Reading a nanobody interface on a Vibrio DjlA domain

The binder covers a mostly helical surface of its target, a co-chaperone DjlA N-terminal domain-containing protein from Vibrio. Hydrophobic side chains lie there among serines, lysines and acidic residues.

Target: MKMENNYLTEVFTTKRSKENLVHALAKLAYADNQVDKTEIQIVQEIALQVGLGQEIPSQQEVKEIKILFDNREQEISFFKEAIRLAIVDENYSDIEREFLKSLSESFGWSKEDFSKLEEEQESLHWLKHTQTIELD

Starting nanobody: QVQLVESGGGLVQPGGRLRLSCAASGFEDIFESNQWYRQSPGTERELVAAIFDESDRKDYGDSVKGRFTISRDNAKTTVYLEMNSLKPEDTATYYCSAFDEFWLYWGRGTQVTVSS

All structures and binding outcomes here are computed, and none has been checked by experiment. Numbering runs sequentially along each chain and follows no antibody scheme. Each round mutates the parent, the best nanobody so far.

Problem: What does D59->N, in CDR2, do?

Solution: It is predicted to diminish binding, so the parent stays. D59 forms a salt bridge with target K101, though it also lies near the like-charged E98. The neutral variant cannot be placed reliably, suggesting that the attraction outweighs the repulsion.

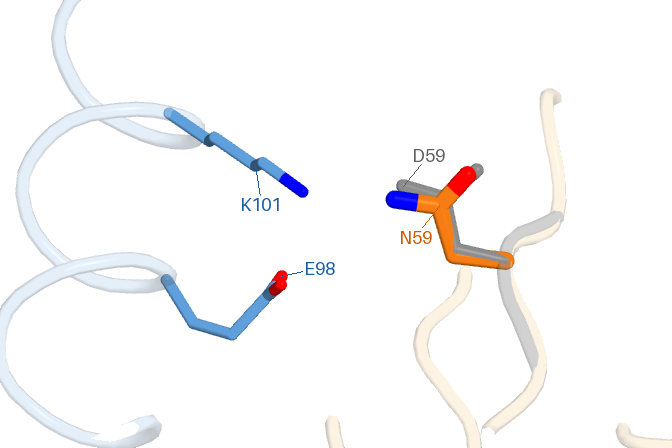
D59->N near target E98 and K101, with the old side chain gray, the new one orange and target residues blue. Here and below, any dashes link polar atoms that lie close in one sampled model; the discussion ignores those that don't recur across predictions.

Problem: How does F99->S, in CDR3, fare?

Solution: The modelled interaction gets weaker, and the mutation is dropped. The binder's F99 rests against the target's own F99, S102 and L103. Small, polar serine probably cannot cover this largely hydrophobic patch, and the binder's position becomes uncertain.

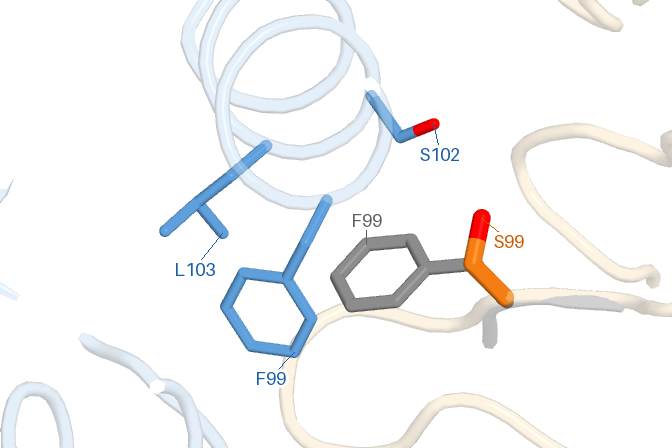
F99->S beside target F99, S102 and L103.

Problem: What follows from F102->L, in CDR3?

Solution: The modelled interaction gets much stronger, making this the parent. Phenylalanine lay against target I65 and K66, with a backbone hydrogen bond to K27. Leucine instead meets target A24, K27, F99 and L103, where its branched shape seems to fit better. Binder E32 also takes over from E101 in hydrogen bonding to target S106.

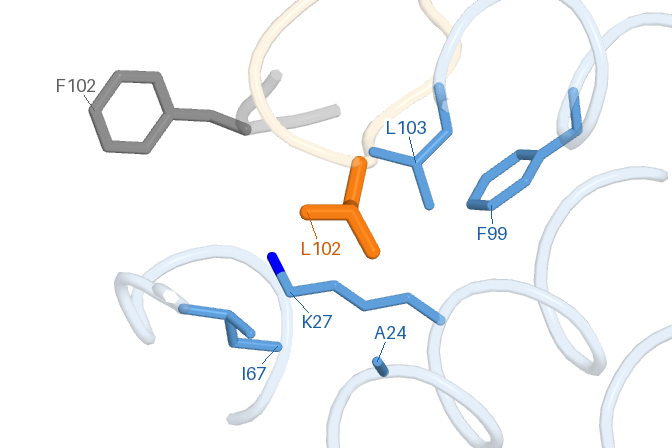
F102->L among target A24, K27, I67, F99 and L103.

Problem: What about L102->R at the same position?

Solution: It is predicted to diminish binding sharply and is discarded. No dependable arrangement emerges. Arginine would bring a long, charged side chain into leucine's hydrophobic niche beside target K27, probably a poor match.

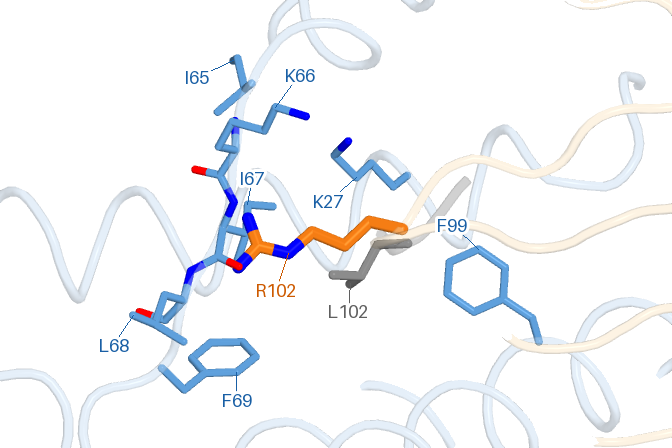
L102->R near target K27, I65, K66, I67 and F99.

Problem: What happens with R57->G, in CDR2?

Solution: Predicted binding is about unchanged, and the parent keeps R57. Arginine makes a salt bridge with target E105 but also touches the positive K111, while glycine makes no lasting contact. The lost attraction and relieved repulsion may roughly cancel.

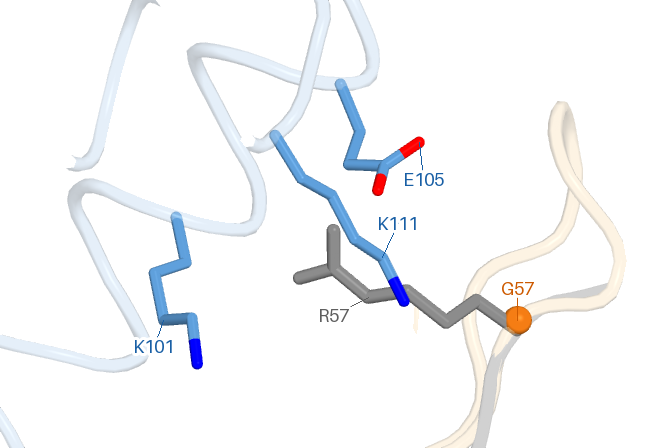
R57->G near target K101, E105 and K111.

Problem: How does F52->Y + E54->S, both in CDR2, compare?

Solution: The pair is predicted to boost binding and is carried forward. F52 lay against target K101, S102 and E105. Tyrosine keeps the latter two and adds contact and a hydrogen bond with E98. S54 hydrogen bonds to the target's E105 backbone, where E54 had no steady partner.

Binder Q35 now reaches target E98 and S102, and binder D59 leaves E98 and pairs with K111, although binder E101 loses its salt bridge to K66. The richer polar network may explain the gain, but neither mutation can take sole credit.

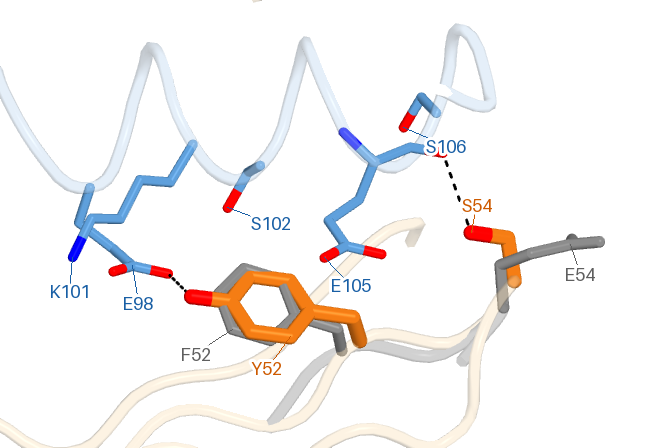
F52->Y + E54->S along target E98, K101, S102, E105 and S106.

Problem: What does E32->Y + Y52->F, in CDR1 and CDR2, do?

Solution: The modelled interaction gets far weaker, so neither is kept. In the parent, E32 hydrogen bonds to target S106 and Y52 to target E98. The variant has no trustworthy placement, and losing either bond could contribute.

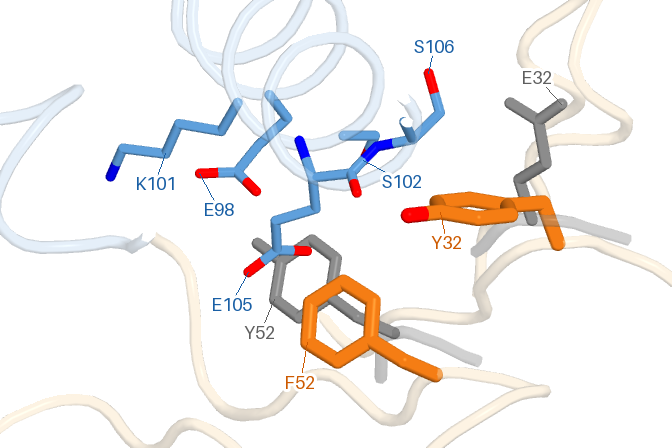
E32->Y + Y52->F near target E98, S102, E105 and S106.

Problem: And Y52->F + W103->Q, in CDR2 and CDR3?

Solution: Predicted binding is greatly diminished, and the parent stands. F52 lacks the hydrogen bond to target E98. Tryptophan spanned target K27, Q59, V62 and K63, whereas the smaller glutamine reaches only K63. Binder Q35 also loses its bond to target S102, and binder L104 its contact with target F99. The two mutations' shares cannot be separated.

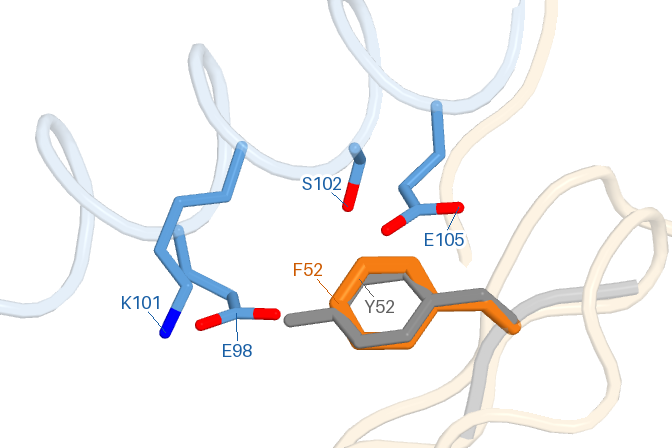
Y52->F beside target E98, K101, S102 and E105.

Problem: What comes of S54->N + F99->L, in CDR2 and CDR3?

Solution: The modelled interaction gets much weaker, and both are dropped. N54 preserves the bond to the target's E105 backbone, and binder E101 gains a backbone bond to target K27. L99 still touches target F99 and S102 but misses L103. That gap is a plausible cause, though untested alone.

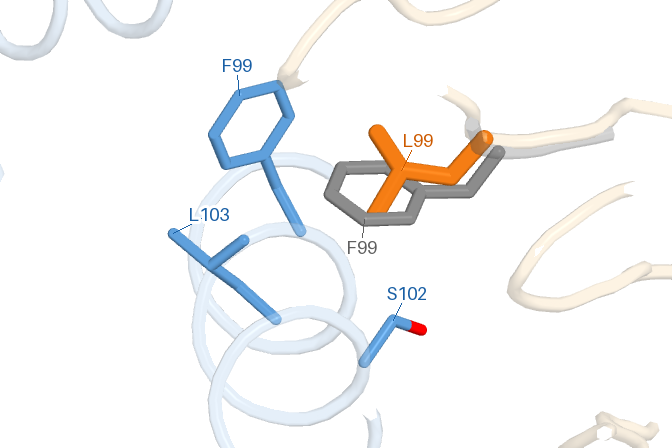
F99->L beside target F99, S102 and L103.

Problem: How does S33->T + L104->D, in CDR1 and CDR3, fare?

Solution: The pair is predicted to diminish binding severely and is set aside. S33 hydrogen bonds to target S102, and L104 lies against target A31 and F99. The variant's placement is uncertain. Threonine's methyl group could crowd the bond, or aspartate's charge could be unwelcome on nonpolar surface.

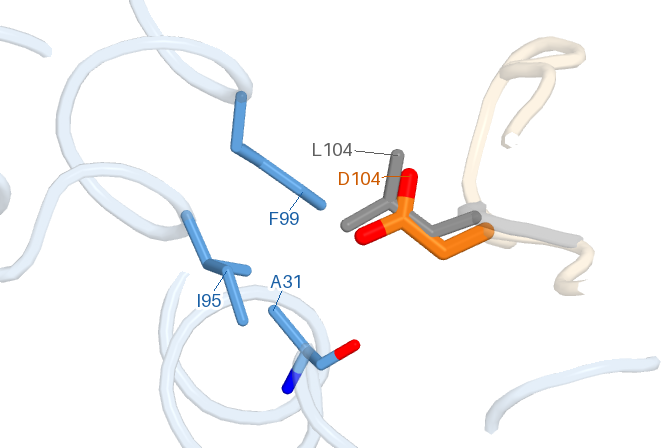
L104->D near target A31, I95 and F99.

Problem: What does S33->A, in CDR1, do alone?

Solution: The modelled interaction gets far weaker, so serine stays. Alanine lacks the hydroxyl that bonds to target S102, and the binder no longer settles reliably. That small polar contact appears important.

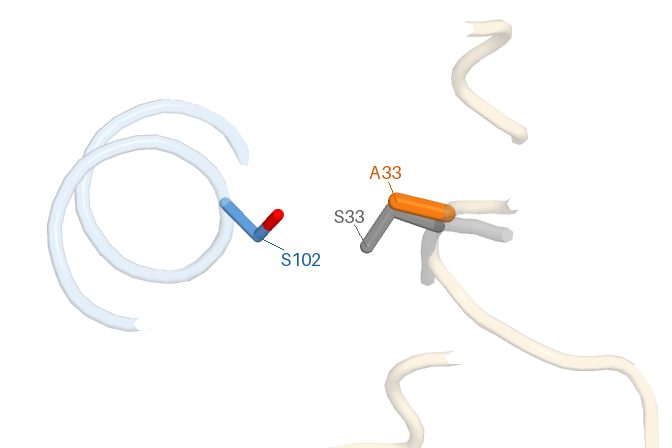
S33->A next to target S102.

Problem: What is the effect of E32->K + L102->A, in CDR1 and CDR3?

Solution: Predicted binding diminishes sharply, and the parent is retained. K32 loses the bond to target S106. A102 makes a backbone bond to target K27 but gives up leucine's contacts with A24, F99 and L103. Binder Q35, Y52 and W103 shed contacts too, suggesting a wider loosening that either mutation could cause.

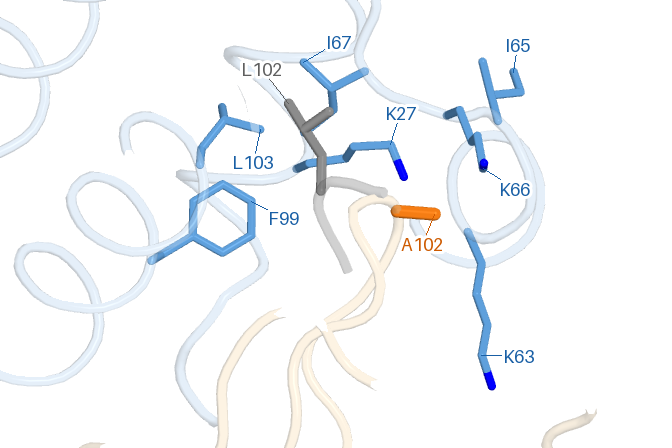
L102->A near target K27, I65, K66, F99 and L103.

Problem: How does F99->Y, in CDR3, compare?

Solution: The modelled interaction gets much weaker, and tyrosine is not kept. No reliable complex emerges. The added hydroxyl may lack room or a partner where the ring meets target F99, S102 and L103.

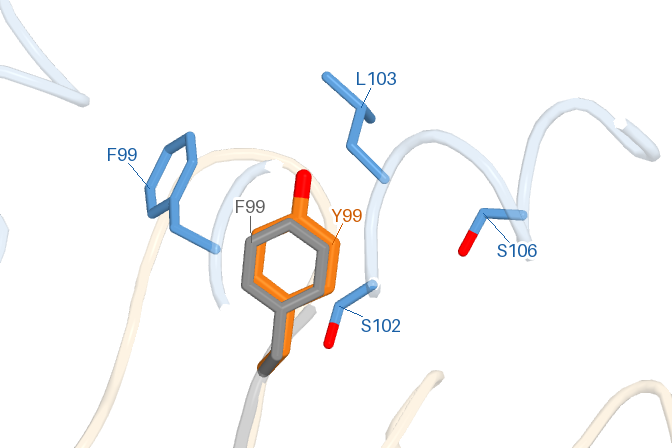
F99->Y among target F99, S102, L103 and S106.

Problem: What about R57->K + F99->G, in CDR2 and CDR3?

Solution: Together they are predicted to diminish binding greatly and are dropped. The binder's position is unresolved. Lysine keeps the charge that pairs with target E105, while glycine removes the whole ring from target F99 and L103. The latter is the likelier cause, since an earlier parent tolerated losing R57.

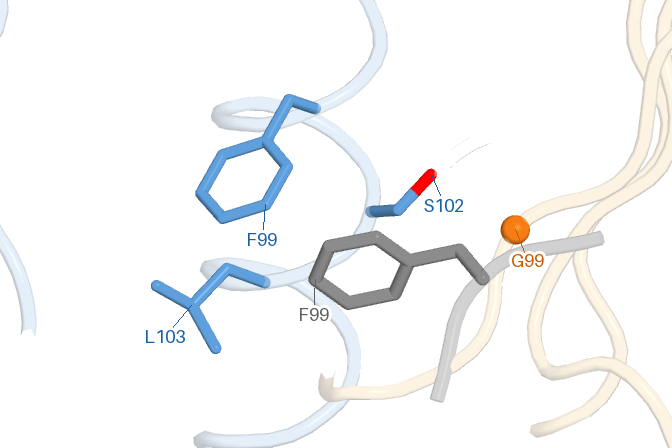
F99->G beside target F99, S102 and L103.

Problem: What follows from S55->R + E101->F, in CDR2 and CDR3?

Solution: The modelled interaction gets far weaker, leaving the parent in place. S55 hydrogen bonds to target E105, while E101 only grazes target K27 and K66. Both replacements are bulkier, but without a dependable model the contacts cannot say which does the harm.

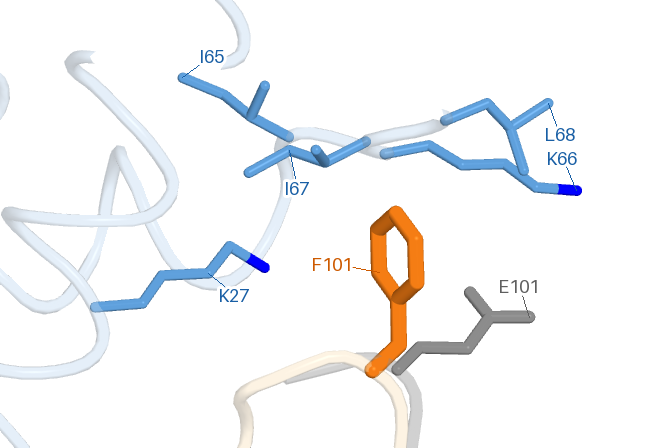
E101->F near target K27, I65, K66, I67 and L68.

Problem: What does F99->W, in CDR3, do?

Solution: It is predicted to diminish binding markedly, so phenylalanine remains. The variant cannot be positioned with confidence. Tryptophan's double ring is probably too large for the space against target F99, S102 and L103.

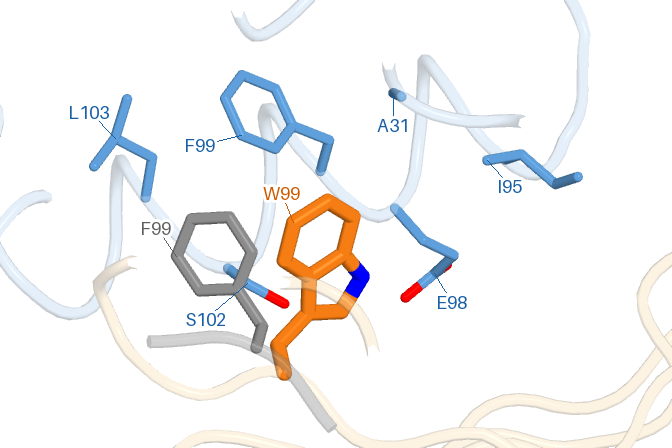
F99->W among target A31, I95, E98, F99, S102 and L103.

The best design carries F52->Y + E54->S + F102->L, and its modelled interaction is much stronger than the starting nanobody's.

Final nanobody: QVQLVESGGGLVQPGGRLRLSCAASGFEDIFESNQWYRQSPGTERELVAAIYDSSDRKDYGDSVKGRFTISRDNAKTTVYLEMNSLKPEDTATYYCSAFDELWLYWGRGTQVTVSS

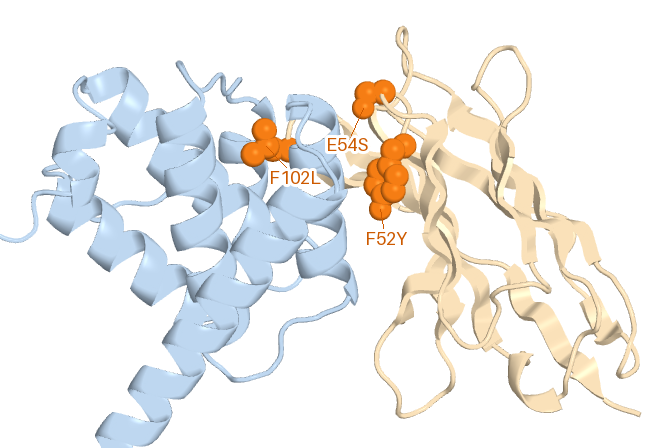
The whole final complex, with the target pale blue, the binder pale orange and side chains that differ from the start as orange spheres.

The predictions favor closely fitted hydrophobic side chains over target A24, F99 and L103: phenylalanine at binder position 99 and leucine at 102. Binder L104 and W103 extend this cover, though each was changed only in a pair. Framework residues Y37, R45, L47 and W106, never mutated, lie over target D94 and I95.

Along the target's E98 to S106 stretch, the predictions favor hydrogen-bonding side chains, most clearly binder S33, with less direct support for E32, Y52, S54 and S55. An acid at binder 59 is preferred near the target's lysines, while R57 appears dispensable. They disfavor resizing binder F99, putting charge in the hydrophobic patch, and stripping the hydroxyl from binder S33.